The target was RNA 2',3'-cyclic phosphodiesterase from Bacillota.

Target sequence: MLDANNKRVFVAIEFPEDIKNYLSKIQKSIIEESEKGNFTTKENLHLTLKFIGEVNESDLEKIKICIDKVALEQNNFQLYFNELGQFPRGNKSIVWVGLESNEILNELYSKLEITLEEIGITREERNFKPHITIGRQVIFNKKFNQIVEQINIDKLSIPVDKISLMESTRVNGELKYIPIHVKKFK

Starting minibinder sequence: MPRFKSFEEFIDALFDSDFQGFTTAQIREYFRYFKRQGLSDSEVEDFKKILSQFYDNGAALRAILQ

Folding the sequences together gives this model.
């Protein structure tokens, strides 16, 4: 039975303010080359690890325990941006910033999947393709390759020292991702 | 099933979520719903192309498309 207090949740890596500022700077360059789009707010920038969906309070508490278990076994690590990319469909695109391949991230993802499966959350069947979405429904003024050639992606060190359970909700009609449980690494 | 008036509307929503706003079970349920309404071969092929961006082998893809 659906509960009116169900929360729509996902597990994510949140970013420090300076990393979000950098991502917003890249995004502004894309906005300038776009006719229109739905661009991610700075506060909503994140890296998704696992979309879970609508859960009741009992399952929510079990998920928090899983996150704690995974996080307490994890050491801090770094990620690095590598490219600007898109997922095109027709004349619209999802625009994102990519990450260099990272085995520590892959292992974290795998541990999270296994631990959540133990409480009945189905393993993800899609490939893990870490990326940071900065715009949706984007229509560019010129070819994307031409835009990308003019934008340099710095290989900034992105510190990762925690994982977060995020609620996807609307506040005054605006999409907000709110951290409802945060666990620092060991 | 929610709230999509057409298969195209569902595909737009699925794609616009980076596939991160739907579980595989939900994707399967929506596809089966619209398949019962009647889908053209081109609609099915478009769906396969979109899914293949996120499902890189045949077992999961076949399970959805059944």
């Amino acid at each position: 039975m659906l509960d009116a207090n169900n929360k729509r949740v996902f597990v994510a890596i949140e970013f420090p303010e300076d990393i979000k500022n950098y991502l917003s700077k890249i995004q502004k360059s894309i906005i300038e080359e776009s006719e229109k789009g739905n661009f991610t707010t700075k506060e909503n920038l994140h890296l998704t690890l696992k979309f879970i969906g609508e859960v009741n309070e009992s399952d929510l508490e079990k998920i928090k325990i899983c996150i704690d278990k995974v996080a307490l076994e994890q050491n801090n690590f770094q990620l690095y941006f590598n490219e600007l990319g898109q997922f095109p469909r027709g004349n619209k695109s999802i625009v994102w910033v990519g990450l260099e391949s990272n085995e520590i991230l892959n292992e974290l993802y795998s541990k999270l999947e296994i631990t959540l499966e133990e409480i009945g959350i189905t393993r993800e069947e899609r490939n893990f393709k870490p990326h940071i979405t900065i715009g949706r429904q984007v229509i560019f003024n010129k070819k994307f390759n031409q835009i990308v050639e003019q934008i340099n992606i710095d290989k900034l060190s992105i510190p990762v020292d925690k994982i977060s359970l995020m609620e996807s909700t609307r506040v005054n009609g605006e999409l907000k991702y709110i951290p409802i449980h945060v666990k620092k690494f060991k | 099933m929610p709230r999509f008036k057409s298969f195209e509307e569902f595909i737009d929503a699925l794609f616009d979520s980076d596939f991160q706003g739907f579980t595989t079970a939900q994707i399967r349920e929506y596809f089966r719903y619209f398949k019962r309404q009647g889908l053209s071969d081109s609609e099915v092929e478009d769906f396969k192309k979109i899914l293949s961006q996120f499902y890189d082998n045949g077992a999961a893809l076949r399970a959805i498309l059944q």

Every structure and outcome below is a computed prediction, not a laboratory measurement.

## Design 1

The starting binder, the first baseline, received F15W, Q20L and D46E. In helix 1, F15 lay against target F87, P88, R89 and I94; loop residue Q20 touched target T48; and D46 in helix 3 grazed target R89. When these substitutions were introduced, the predicted complex was about as tight as before, so the baseline stood.

W15 hydrogen-bonded to the backbone of target F87, L20 still touched target T48, and E46 formed a salt bridge with target R89. The new bonds brought no net benefit, perhaps because gains and losses cancelled.

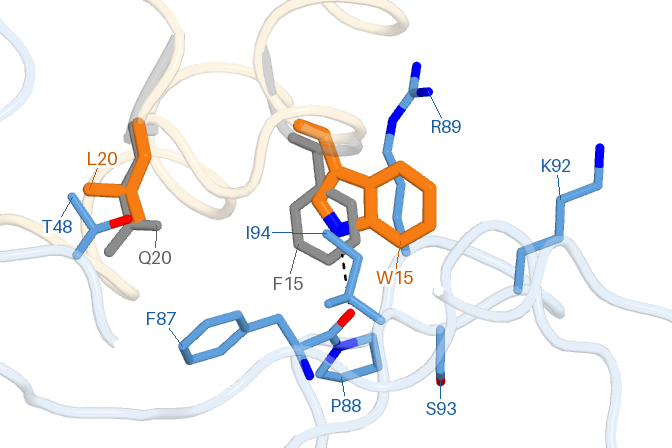
F15W and Q20L near target T48, F87 and R89, with old side chains gray, new ones orange and target residues blue. In every panel, a dashed line is a polar contact in that particular model; the discussion ignores those that don't recur across predictions.

## Design 2

D56N removed the charge from a binder loop residue that touched and hydrogen-bonded to target N127. Relative to the baseline, it did not appreciably alter the predicted association and was not kept. The amide made the same contacts as the carboxylate, suggesting that they did not require a charge.

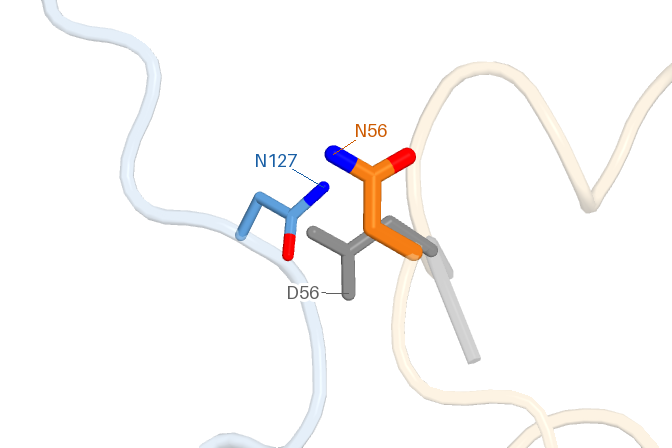
D56N beside target N127.

## Design 3

I11L and F15W in helix 1 were combined with Q53N in helix 3. I11 had rested on target R89, F15 had covered the patch around target F87 and I94, and Q53 had just reached target F87. Predicted binding improved, and all three substitutions entered the baseline.

W15 hydrogen-bonded to the target's F87 backbone and extended to its K92, S93 and Q137. N53 settled against target F87 and bonded through its backbone to target K129, while L11 largely withdrew from target R89. Tryptophan offers a broader ring than phenylalanine and an NH donor, which may have helped, although no substitution was isolated.

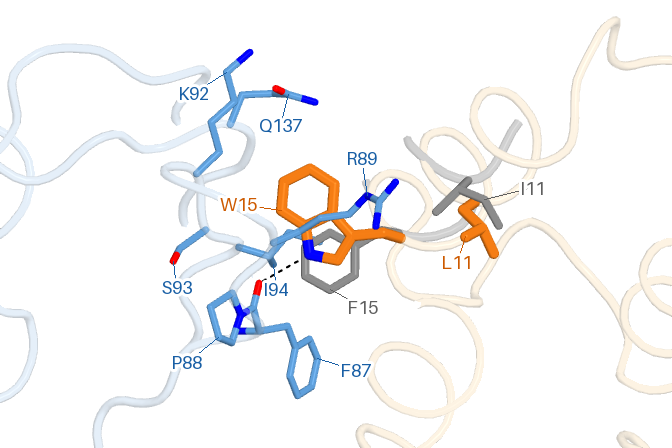
F15W and I11L near target F87, R89, K92 and Q137.

## Design 4

This design carried W15R, D16A and I50R. W15 had spanned the patch between target F87 and Q137, D16 had hydrogen-bonded to target R136 and Q137, and I50 in helix 3 had leaned on target R89. For this combination, predicted binding got much worse.

No reliable pose emerged. Two new arginines near target R89 plausibly caused repulsion, compounding the loss of a ring and an acid.

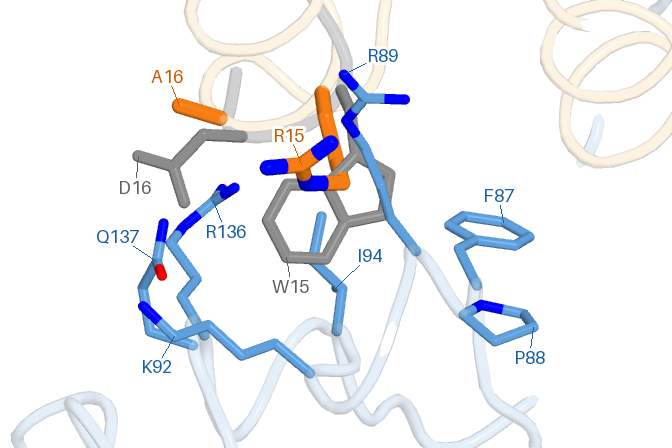
W15R and D16A laid onto the earlier design's pose, near target F87, R89, R136 and Q137.

## Design 5

L11F, Q20T and F54I were made together. L11 had grazed target R89, and Q20 had hydrogen-bonded to target T48. F54 in helix 3 had nestled among target F87, R126, K129 and H131, pairing its backbone with that of target N127. The variant's predicted affinity decreased sharply.

The binder could not be placed with confidence. Branched isoleucine may have been a poor replacement for the flat ring of F54, but the other substitutions could also have been responsible.

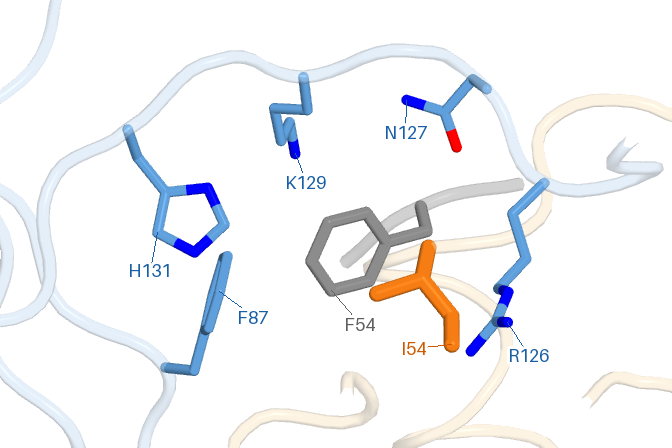
F54I among target F87, R126, N127, K129 and H131.

## Design 6

L11K and S17D in helix 1 and I27V in helix 2 altered residues that only brushed target R89, R136 and R126, respectively. When they were introduced, the modelled complex was weaker.

K11 put a positive charge beside target R89, D17 remained peripheral, and V27 made no lasting contact. Repulsion at K11 may have outweighed a new salt bridge between binder D18 and target R136.

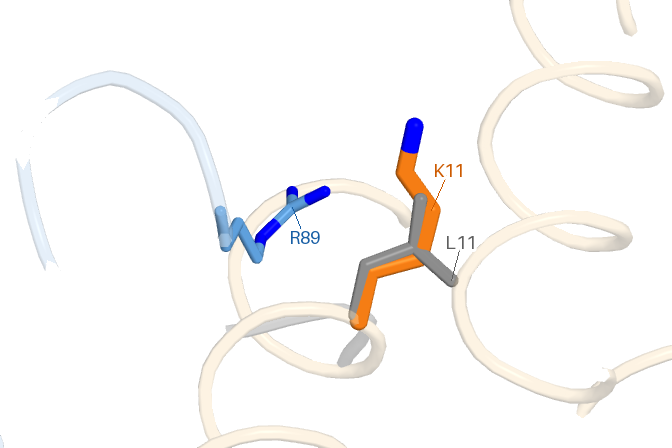
L11K beside target R89.

## Design 7

D16Q changed a helix 1 residue that hydrogen-bonded to target Q137 and, through its own backbone, to target R136. Relative to the baseline, it weakened the predicted association.

Q16 kept both bonds and added packing against target Q137, so the contacts did not explain the loss. The negative charge of aspartate probably suited this basic region better.

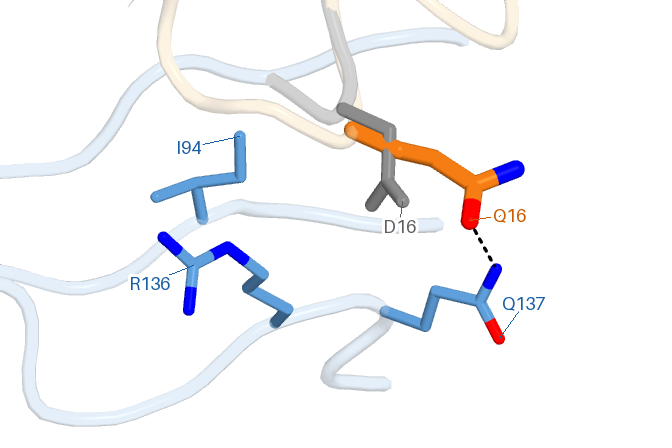
D16Q near target I94, R136 and Q137.

## Design 8

The substitutions were W15L, S17E and T24L. W15 had bonded to the backbone of target F87, S17 had skimmed target R136, and T24 in helix 2 had touched target E125. Predicted binding deteriorated greatly versus the baseline.

There was no dependable pose to inspect. Leucine lacks both the broad face and the donor of tryptophan, a plausible cause that could not be separated from the other changes.

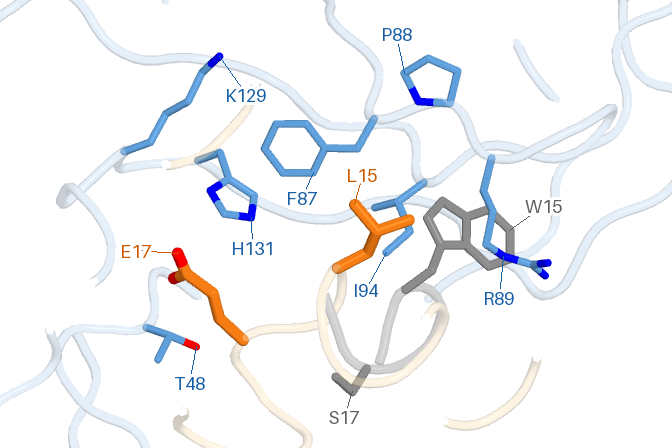
W15L and S17E near target F87, R89, I94 and H131.

## Design 9

F19G and G21A, in the loop after helix 1, accompanied K48R in helix 3. F19 had lain against target R126 and bonded to it through the binder backbone. G21 had grazed target R8 and F51, and binder K48 had no stable contact. Here predicted binding got better, and this design became the baseline.

G19 kept the backbone bond, A21 set its methyl group against target F51, and R48 stayed clear of the target. Binder D18 gained a salt bridge with target R136, and binder N53 a hydrogen bond to the target's P88 backbone. Shifting the flexible glycine may have let the loop settle more favorably, though the credit belonged to the group.

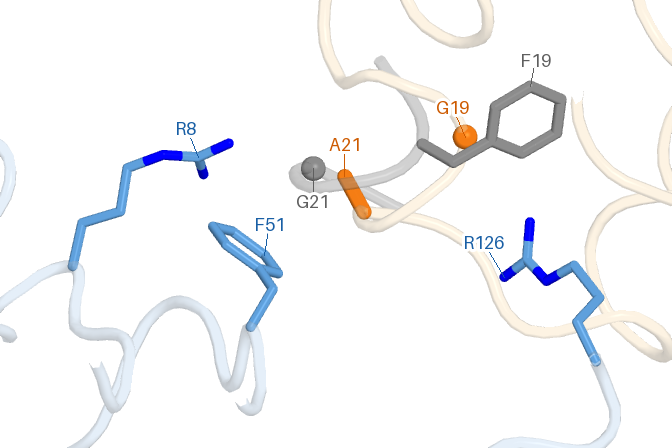
F19G and G21A near target R8, F51 and R126.

## Design 10

D16Q, A21V and I50D replaced residues that contacted target R136 and Q137, target F51, and target R89, respectively. The variant's computed affinity decreased steeply.

The binder shifted, V21 lost target F51, and G19 lost its bond to target R126. A salt bridge from D50 to target R89 did not compensate. Valine may have fitted the loop poorly, but D16Q had already been unfavorable alone.

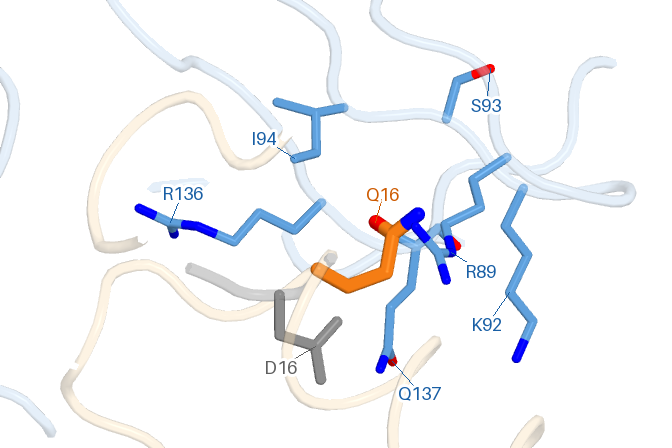
D16Q near target K92, I94, R136 and Q137.

## Design 11

Q20L, D46E and I50L were tested together. Q20 had lightly touched target T48, F51, R126 and H131, while D46 formed a salt bridge with target R89 and I50 rested against it. With these substitutions, the predicted complex was far weaker.

L20 pressed on target T48 and E46 kept the bridge, but L50 left target R89 and binder N53 lost its bond to target P88. Either leucine could have disturbed the fit.

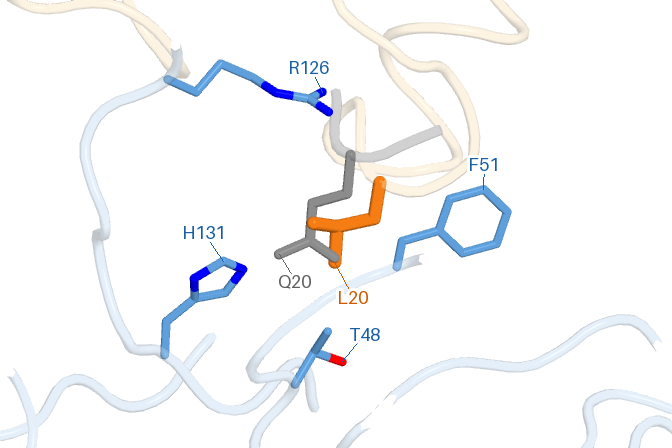
Q20L among target T48, F51, R126 and H131.

## Design 12

This design combined G19Y, Q20T and N53K. G19 had bonded to target R126, Q20 had sat loosely near target T48, and N53 had touched target F87 while bonding to target P88 and K129. Relative to the baseline, the substitutions greatly weakened the modelled association.

Those hydrogen bonds survived, but K53 no longer lay on target F87, and T20 only grazed target F51. Binder A21 lost its packing and binder E8 its salt bridge with target R89. Loop bulk or added positive charge may have contributed.

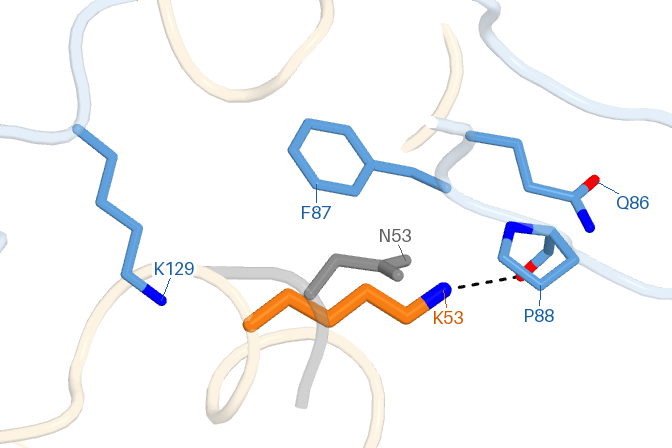
N53K near target Q86, F87, P88 and K129.

## Design 13

Q20L was next made alone, replacing the glutamine loosely surrounded by target T48, F51, R126 and H131. Predicted binding deteriorated severely versus the baseline.

L20 leaned on target T48, and binder N53 again lost its bond to target P88. This substitution could therefore account for design 11, perhaps because a largely polar site disfavored leucine. In design 1, its cost may have been masked by the accompanying substitutions or softened by the original loop.

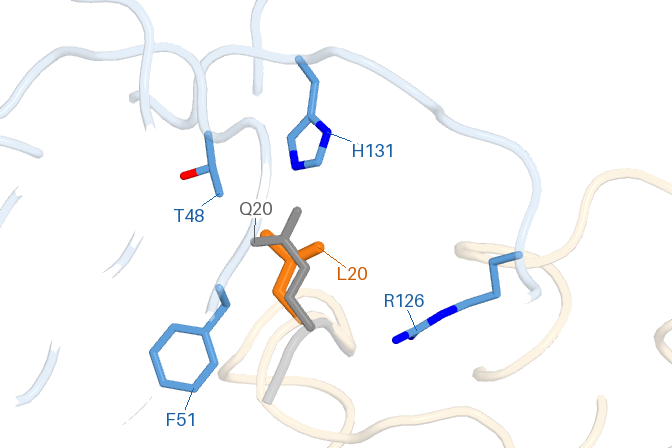
Q20L beside target T48, F51, R126 and H131.

## Design 14

W15F was combined with D46E and I50L. All three original residues had contacted target R89, and W15 had also bonded to the backbone of target F87. With this set, predicted binding got worse.

E46 and L50 preserved their contacts. F15 retained much of the packing but lost the hydrogen bond and target Q137, while binder D18 lost its bridge to target R136. The pattern suggested, without proving, an advantage for tryptophan.

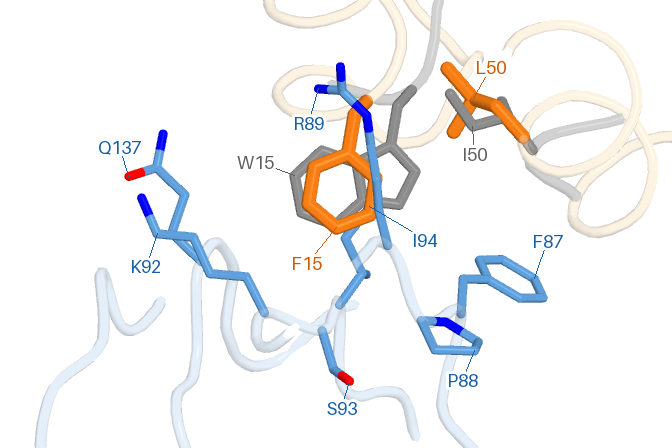
W15F and I50L near target F87, R89, I94 and Q137.

## Design 15

R3K exchanged one basic residue for another in the binder's N-terminal loop, which position had no persistent target contact. The variant's predicted affinity increased, and it became the baseline.

K3 also stayed off the target. Elsewhere, binder W15 gained contact with target P88, D18 with target H131, and the T24 backbone bonded to target E124. The effect was presumably indirect, as no local contact explained it.

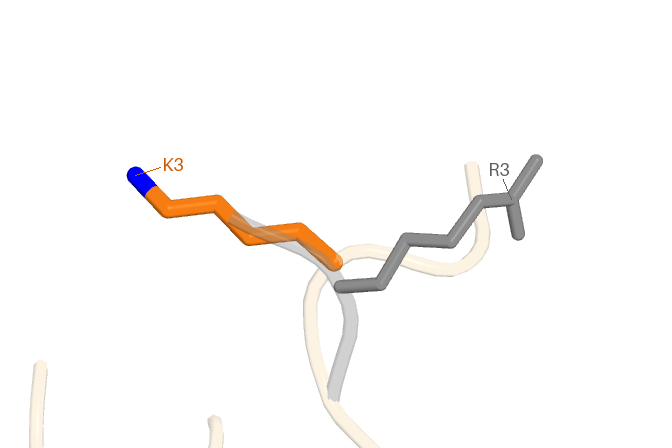
R3K, with no target residue close enough to be drawn.

## Design 16

Y55Q replaced a tyrosine in the loop after helix 3 that lay against target R126. When it was introduced, the predicted complex was much weaker.

Q55 merely brushed target N127. Target R126 instead met binder T24 and I27, and binder D18 lost its packing against target I94 and H131. Aromatic rings pair well with arginine, and removing this one probably unsettled the neighboring interface.

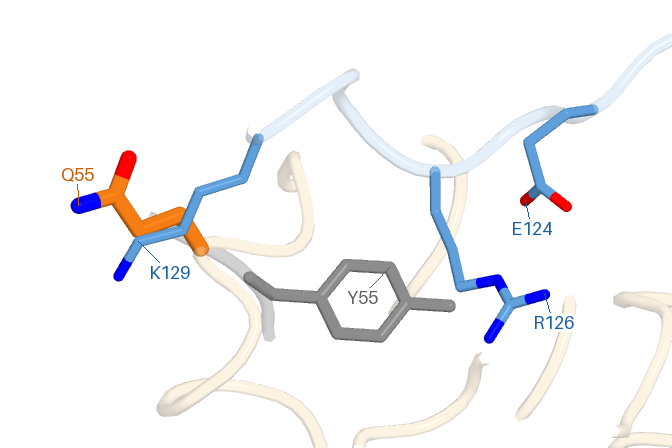
Y55Q near target E124, R126 and K129.

## Design 17

W15I removed the ring that bonded to target F87 and covered target P88, R89, K92, S93, I94 and Q137. Relative to the baseline, it drastically weakened the predicted association.

As in the designs carrying arginine or leucine here, no trustworthy pose was found. This single substitution supported the inference that position 15 needed an aromatic face, since hydrophobicity alone did not suffice.

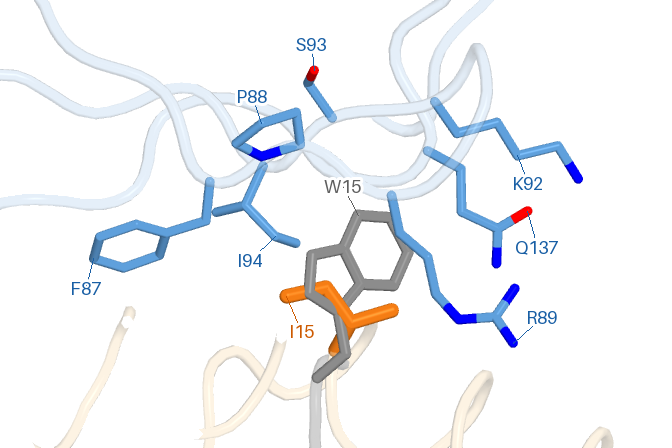
W15I near target F87, P88, R89, I94 and Q137.

## Design 18

W15F, A21F and N53L were introduced together. W15 and N53 had hydrogen-bonded to the target backbone at F87 and P88, respectively, and A21 had touched target F51. Predicted binding deteriorated sharply versus the baseline.

F21 reached target F10, F51 and Y177, but F15 and L53, lacking side-chain donors, lost both bonds. The added nonpolar contact apparently could not replace them, or the larger residue at position 21 strained the loop.

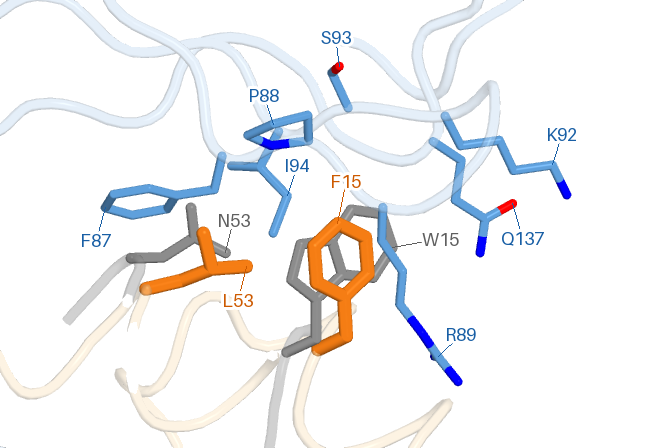
W15F and N53L near target F87, P88, R89 and I94.

## What the target wanted

The best binder was design 15, predicted to bind far better than the start and with a confidently modelled interface. It carried R3K, I11L, F15W, F19G, G21A, K48R and Q53N.

Final sequence: MPKFKSFEEFLDALWDSDGQAFTTAQIREYFRYFKRQGLSDSEVEDFRKILSNFYDNGAALRAILQ

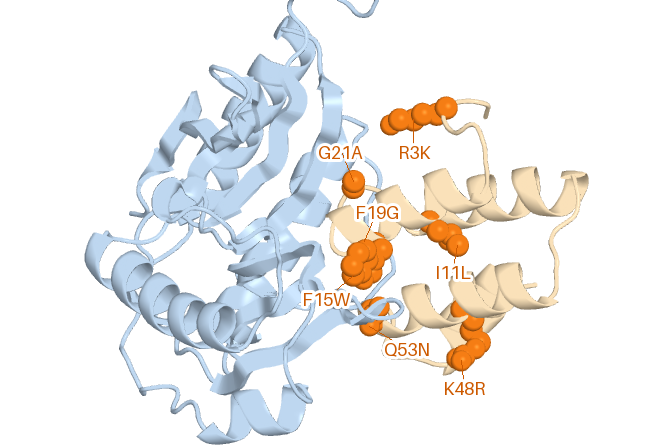
The final complex, with the target pale blue, the binder pale orange and side chains that differ from the start as orange spheres.

The predictions favored aromatic anchors on the binder: tryptophan at position 15, covering the target's strands and bonding to their backbone, and tyrosine at 55, against target R126. F54 on target F87 probably served similarly, although it was never changed alone.

Around these anchors, the favored design met a basic surface with acids. Binder E8 and D12 paired with target R89, D18 paired with target R136, and aspartate outperformed glutamine at 16. Polar amides suited position 20, beside target T48, and position 53, beside the target's P88 backbone. Small residues at 19 and 21 appeared to suit the loop, though the evidence for these and for 53 came from combined substitutions.

The predictions disfavored nonaromatic residues at 15, glutamine at 55 and leucine at 20, and, less certainly, bulk at 19 or 21 and positive charge near target R89. An added contact was no guarantee of better predicted binding when established ones were lost.